The target was a PaaI family thioesterase from Ornithinimicrobium cerasi.

Target sequence: GVLAAMLDTAMGCAVHSLLPAAVGYATSEMNVRFLRPALLTSGQLLCTGEVIHPGRNTMIASARIVDADQRVIAIAGCTCILRRP

Starting minibinder: DSPSLVIETPGRIVTILHRDDGRPITISVRLVDADSGEVWFEMEATVDPDGRVEMRLLRDRLAGSPELIRRVEAFFRLVIRYFLDRRRAAAQ

The two are predicted to dock like this:
């Protein structure tokens, strides 16, 4: 759904931001936990993503979505496999 | 009262904003340096009340960005379809 897509995009962009142009990446797995219901039409959602392990061949990233009241809506983690030339 | 989405990372912040200020829907992805506040990458999609979609690349200071642009465009299309479907359901 949309929440999972937000988390995936945040983590993917965070991974991408650390890579030189010639290095590709792909998400090999992702896990999502939904903690609270959210209505995308009723409030602001902030999705924060970060790389927590910038490995040479794999990167581990995490992300979370919070609402305007700072409540955590969802959290995620992923493993990205790097493709070096 | 408008939805917005923001992504943030240590050292680099990826921001996804969704704004629904009545009529136009605005969704953005922004990668921001956490220490300096400098924007390294930003894309935005808007949907006017007639359902017309515009996607813009506002800032691109990253290497290898064509793949990132394609990924963000795909994400925008998914979210926009969701909101347009909700508008159509609400109008019935």
């Amino acid at each position: 759904g949309v929440l999972a897509a937000m988390l995936d995009t945040a983590m993917g962009c965070a991974v991408h931001s650390l890579l030189p142009a010639a290095v590709g990446y792909a998400t090999s797995e992702m896990n999502v936990r939904f903690l609270r219901p959210a209505l995308l039409t009723s409030g602001q959602l902030l999705c924060t993503g970060e790389v927590i392990h910038p490995g040479r061949n794999t990167m581990i990233a995490s992300a979370r979505i919070v609402d305007a009241d700072q409540r955590v809506i969802a959290i995620a983690g992923c493993t990205c496999i790097l493709r070096r030339p | 009262d408008s939805p917005s989405l923001v992504i943030e990372t240590p050292g680099r912040i990826v921001t996804i904003l969704h704004r629904d200020d009545g009529r136009p829907i605005t969704i953005s992805v922004r990668l921001v340096d956490a220490d300096s506040g400098e924007v390294w990458f930003e894309m935005e999609a808007t949907v006017d009340p007639d359902g017309r979609v515009e996607m813009r690349l506002l800032r691109d200071r990253l290497a290898g960005s064509p793949e990132l642009i394609r990924r963000v465009e795909a994400f925008f299309r998914l979210v926009i379809r969701y909101f347009l479907d909700r508008r159509r359901a609400a109008a019935q």

Every structure and every binding outcome here came from computation, and none was measured.

The first mutant had histidine in place of Ala63 and asparagine in place of Leu68, and was predicted to bind far worse than the start. The binder's Ala63, in a loop, had rested on the target's Ala21, and its helical Leu68 on the target's Cys13 and His16. The mutant could not be placed reliably. Losing a nonpolar contact may have mattered, but the two swaps could not be separated.

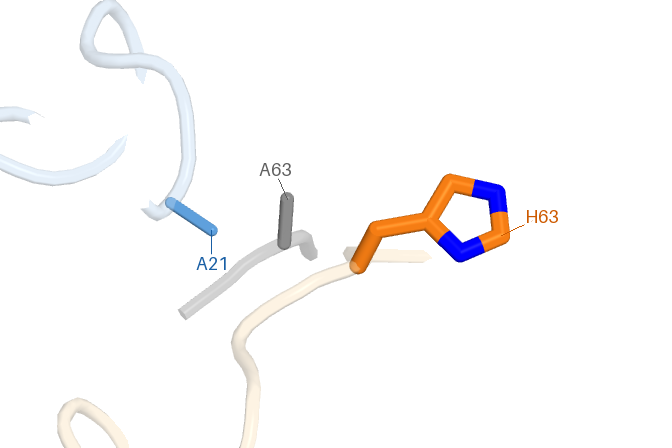
Histidine in place of Ala63 near the target's Ala21, with the old side chain gray, the new one orange and target residues blue. The close-ups each come from a single predicted structure, whose polar contacts are dashed; the discussion ignores those that don't recur across predictions.

Leucine in place of Gly64 was neutral for predicted binding. This loop glycine had made a backbone hydrogen bond to the target's His16, whereas leucine only grazed His16 and Ser17. Other contacts came and went, perhaps cancelling out, and the start remained the working design.

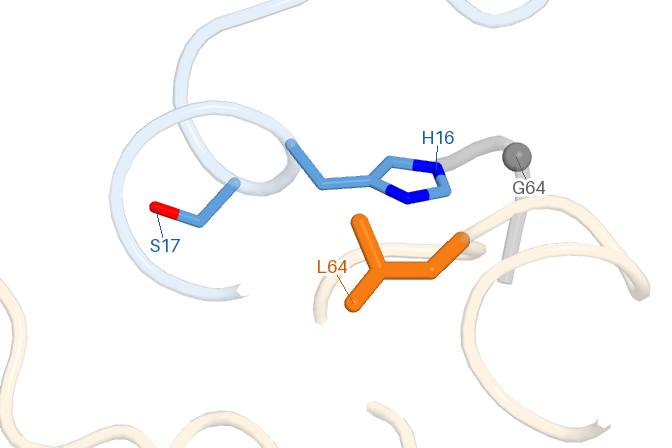
Leucine in place of Gly64 beside the target's His16 and Ser17, with the old binder laid onto the new pose.

Putting isoleucine in place of both Val14 and Ala63 was expected to weaken binding. Val14, on the binder's first strand, had sat against the target's helical Cys13 and Ala14. The binder shifted, and its Ile14 met the target's Leu46 instead, while its Ile63 kept the Ala21 contact. That hinted at a snug fit around position 14, though neither swap was isolated.

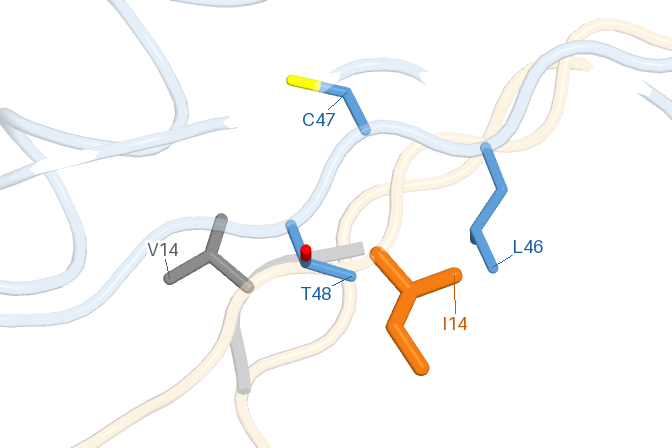
Isoleucine in place of Val14 with the target's Leu46, Cys47 and Thr48, the old binder laid onto the new pose.

For serine in place of Pro3 together with glutamate in place of Val6, the computed call was a large loss. In the binder's opening loop, Pro3 had touched the target's Leu40 and Thr41. Val6 had lain against the target's Leu46 and made backbone hydrogen bonds to Leu45 and Cys47. No dependable pose emerged, possibly because the polar replacements unsettled that pairing.

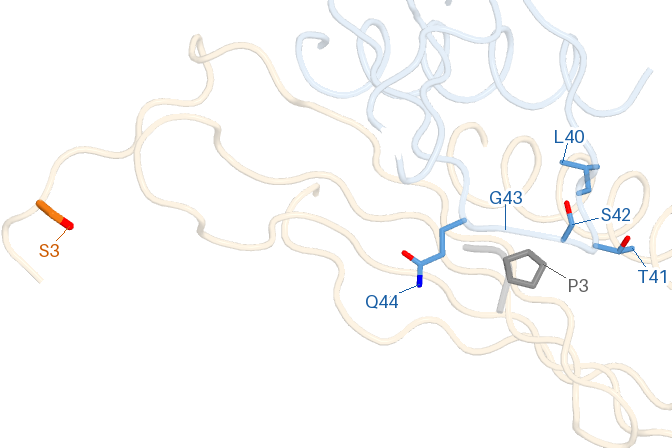
Serine in place of Pro3 near the target's Leu40 through Gln44, with the mutant laid onto the earlier design's pose.

With glutamine in place of Arg71, predicted affinity fell sharply. From the binder's helix, the arginine had hydrogen-bonded to the target's Tyr25. Glutamine, shorter and uncharged, found no lasting partner, and the binder took a different pose. Arginine's reach or charge seemed to help hold it in position.

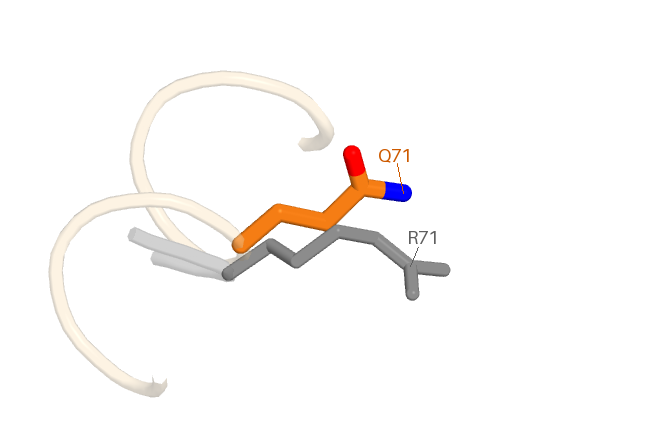
Glutamine in place of Arg71, with the old binder laid onto the new pose and no target residue close enough to draw.

Serine in place of Val14 made the binder bind worse in the prediction. Valine's contacts with the target's Cys13 and Ala14 gave way to a faint touch on Leu46. The pose shifted, and the binder's Arg12 stopped leaning on the target's Ser17. Both a larger and a smaller residue had now left that helical patch, suggesting that valine's size and shape suited it.

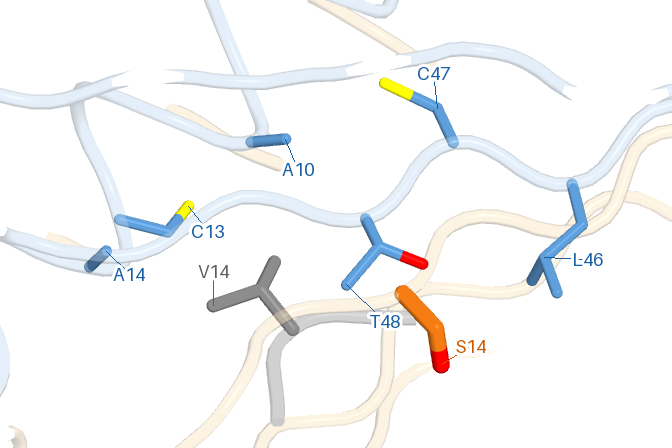
Serine in place of Val14 among the target's Ala10, Cys13, Ala14 and Leu46 through Thr48.

Aspartate in place of Pro10, paired with phenylalanine in place of Leu68, hindered predicted binding. The loop proline had touched the target's Glu50, but aspartate, which shares Glu50's negative charge, made no stable contact. Phenylalanine still reached the target's Cys13 and His16, yet the pose shifted and the binder's Gly64 lost its hydrogen bond. Charge repulsion or ring bulk could have been responsible. The start was still the working design.

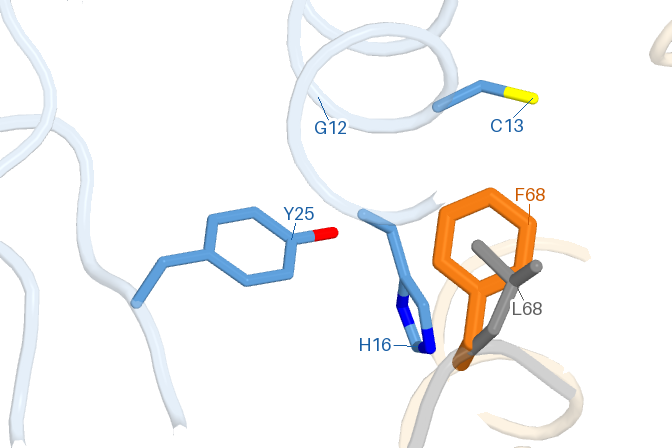
Phenylalanine in place of Leu68 with the target's Gly12, Cys13, His16 and Tyr25.

Introducing methionine in place of Leu5 was expected to tighten binding, and this mutant became the working design. The leucine had nestled against the target's Met6 and Leu45, yet methionine made no persistent contact. Instead, the binder's Ile13, Thr15 and His18 picked up the target's Thr48, Leu46 and Leu40, respectively. The benefit was probably indirect, with the binder's first strand taking over from its opening loop along the target's strand.

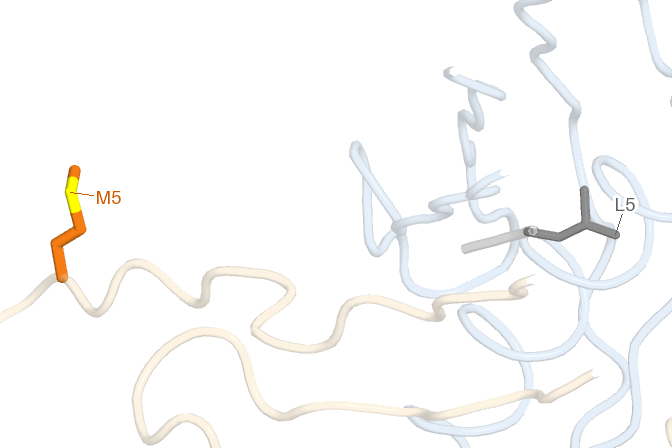
Methionine in place of Leu5, with the old binder laid onto the new pose and no target residue within drawing range.

For tryptophan in place of Leu17 with tyrosine in place of Phe75, the modelled verdict was a loss. The strand leucine had lain across the target's Gln44 and Leu46, while tryptophan only brushed Leu45. On the binder's helix, tyrosine kept phenylalanine's contacts with the target's Ala5, Met6 and Thr9. The indole may have been too bulky, although tyrosine's added hydroxyl could not be ruled out. Neither swap was kept.

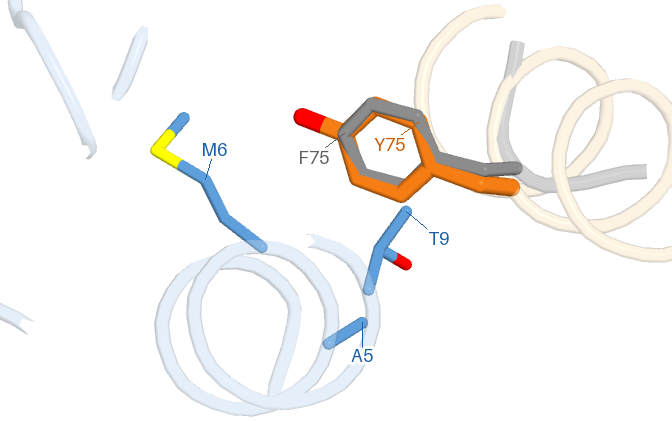
Tyrosine in place of Phe75 beside the target's Ala5, Met6 and Thr9.

With arginine in place of Gly11, predicted affinity rose. The loop glycine had no regular partner, whereas arginine lay against the target's Glu50 and formed a salt bridge with it. That charge pairing apparently outweighed the loss of the contacts just gained by the binder's Ile13, Thr15 and His18. Arg11 joined Met5 in the working design.

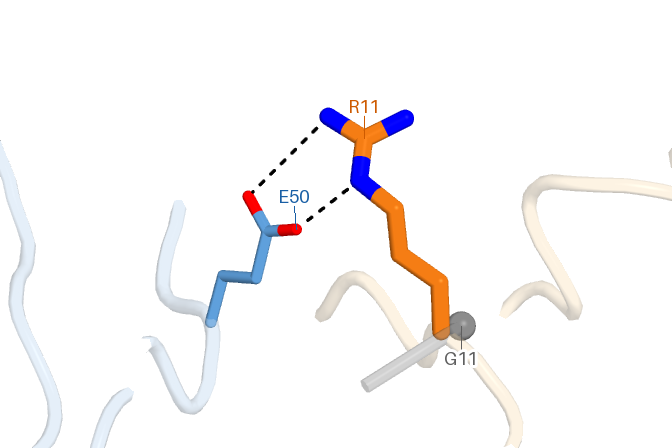
Arginine in place of Gly11 with the target's Glu50.

Isoleucine in place of Val39 left the binder binding much as before in the model. Neither residue at this loop position engaged the target, so an extra carbon had little to act on. Valine stayed.

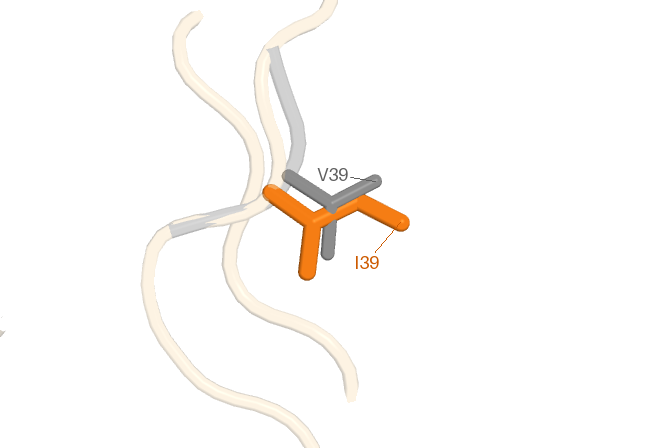
Isoleucine in place of Val39, with no target residue near enough to show.

Glutamate in place of Leu68 severely hindered predicted binding. Leucine had covered the target's Cys13 and His16, and with glutamate there was no trustworthy pose. This swap came alone, so it showed the position's sensitivity directly. Burying a charge there was probably costly, consistent with the earlier result for the mutant carrying polar asparagine.

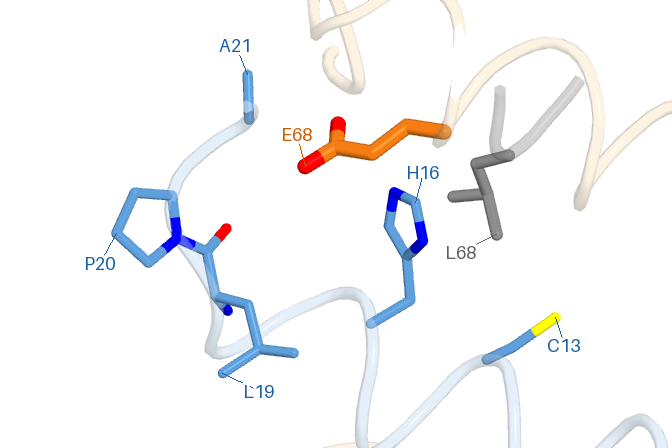
Glutamate in place of Leu68 near the target's Cys13, His16 and Leu19 through Ala21, with the mutant laid onto the earlier design's pose.

Adding leucine in place of Thr15 and valine in place of Leu78 was expected to make binding weaker. In the working design, Thr15 had touched the target's Thr48, but leucine only skimmed Leu46 and Cys47. The binder's helical position 78 was marginal either way, grazing the target's Ala5 before and Val2 and Ala5 after. Threonine's branched shape may have suited the strand better, though the swaps were not tested apart. Both were dropped.

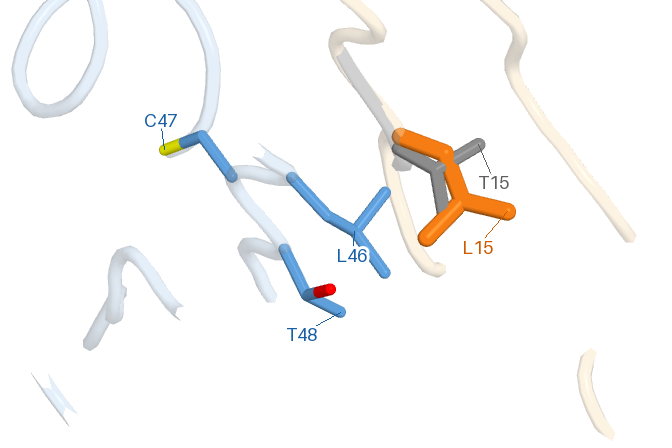
Leucine in place of Thr15 beside the target's Leu46, Cys47 and Thr48.

For tyrosine in place of Ile16, the computed call was a heavy loss. In the working design, this strand isoleucine fitted against the target's helical Met6, Thr9 and Ala10, while its backbone hydrogen-bonded to Cys47. Tyrosine gave up all of these for a slight touch on Leu45, and the binder shifted. The ring was probably too large for the space between the target's helix and strand.

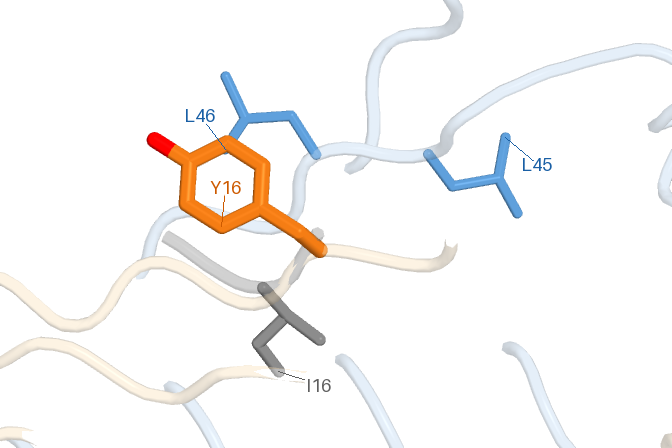
Tyrosine in place of Ile16 near the target's Leu45 and Leu46, with the old binder laid onto the new pose.

With phenylalanine in place of Ile16 and tyrosine in place of Arg19, predicted affinity fell. Phenylalanine also lost isoleucine's contacts, merely brushing the target's Gln44, Leu45 and Leu46. Further along the strand, arginine's hydrogen bond to the target's Gln44 gave way to a glancing contact with Gly43. The result fitted the idea that position 16 had no room for a ring, though the lost hydrogen bond may have contributed. The working design stood.

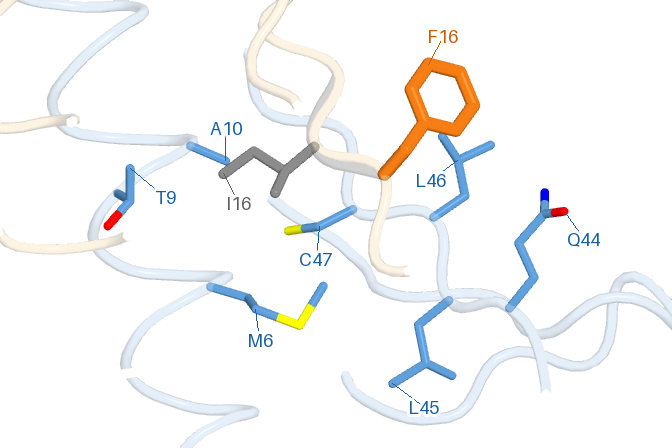
Phenylalanine in place of Ile16 among the target's Met6, Thr9, Ala10 and Gln44 through Cys47.

Glutamate in place of Val6, combined with leucine in place of Phe75, made the binder bind better by prediction, and both were carried forward. Position 6 no longer held the target with either residue, which may explain why a glutamate was tolerated now. Leucine kept phenylalanine's contacts with the target's Ala5, Met6 and Thr9, and the binder's Ala63 gained a backbone hydrogen bond to the target's His16. A smaller side chain may have let the helix settle, but neither swap could be credited alone.

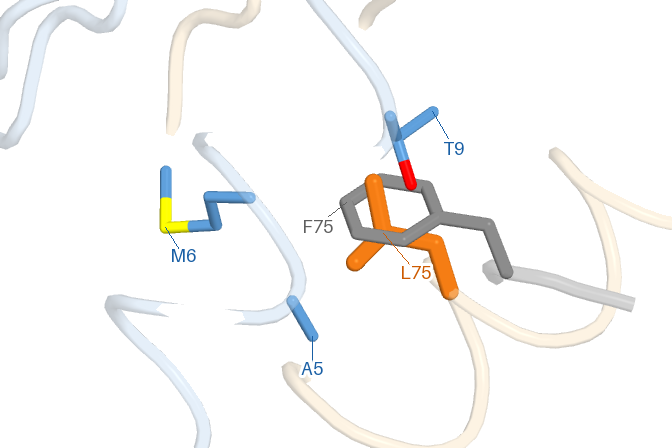
Leucine in place of Phe75 with the target's Ala5, Met6 and Thr9.

Serine in place of Pro10 with asparagine in place of Gly64 was neutral for modelled binding. Proline had by now been resting on the target's Leu18, which serine hardly reached. Asparagine made a backbone hydrogen bond to the target's His16, where glycine had only a faint contact. Gains and losses may have balanced, and neither swap was adopted.

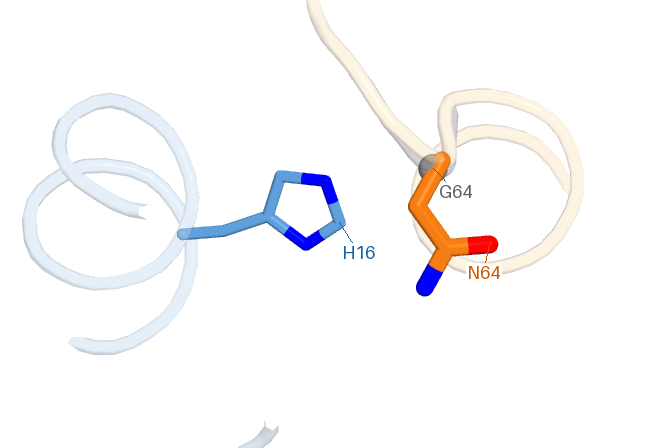
Asparagine in place of Gly64 beside the target's His16.

Putting aspartate in place of Glu8 was expected to make no real difference to binding. Both acidic residues stayed clear of the target at this loop position. The binder's Tyr82 gained a contact with the target's Leu39, to no evident benefit, and glutamate was retained.

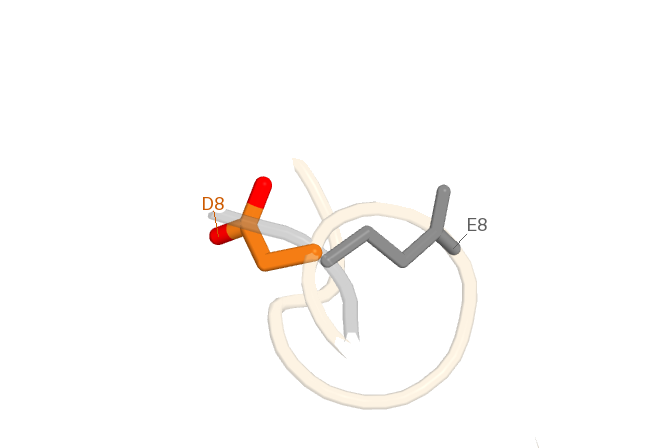
Aspartate in place of Glu8, with no target residue close enough to draw.

The best design overall therefore carried Met5, Glu6, Arg11 and Leu75. It was predicted to bind far better than the start, with a confidently modelled interface.

Final sequence: DSPSMEIETPRRIVTILHRDDGRPITISVRLVDADSGEVWFEMEATVDPDGRVEMRLLRDRLAGSPELIRRVEALFRLVIRYFLDRRRAAAQ

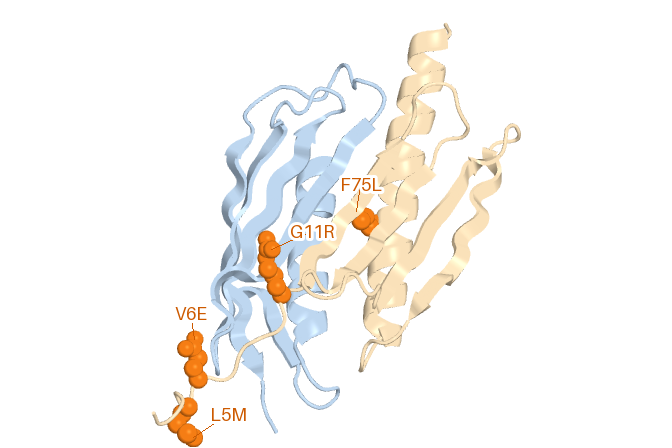
The whole final complex, with the target pale blue, the binder pale orange and side chains that differ from the start as orange spheres.

For this target, the predictions favored a binder strand running alongside the target's own, with the backbones of the binder's Val14, Ile16, His18 and Asp20 bonded to the target's Gly49, Cys47, Leu45 and Gly43, respectively. They favored compact nonpolar side chains against the target's helix: valine at binder position 14, isoleucine at 16, and leucine at 68 and probably 75. Thr15 and Leu17 covered the target's Leu46.

Around that core, the models favored long, positively charged side chains on the binder. In the final complex, Arg11 paired with the target's Glu50 and Arg71 with Asp8, while Arg12 and Arg19 hydrogen-bonded to Ser17 and Gln44. Binder positions 8, 39 and 64 tolerated the swaps tried. The predictions argued against aromatic rings at 16, charged or polar residues at 68, resizing Val14, and giving up the arginine at 71.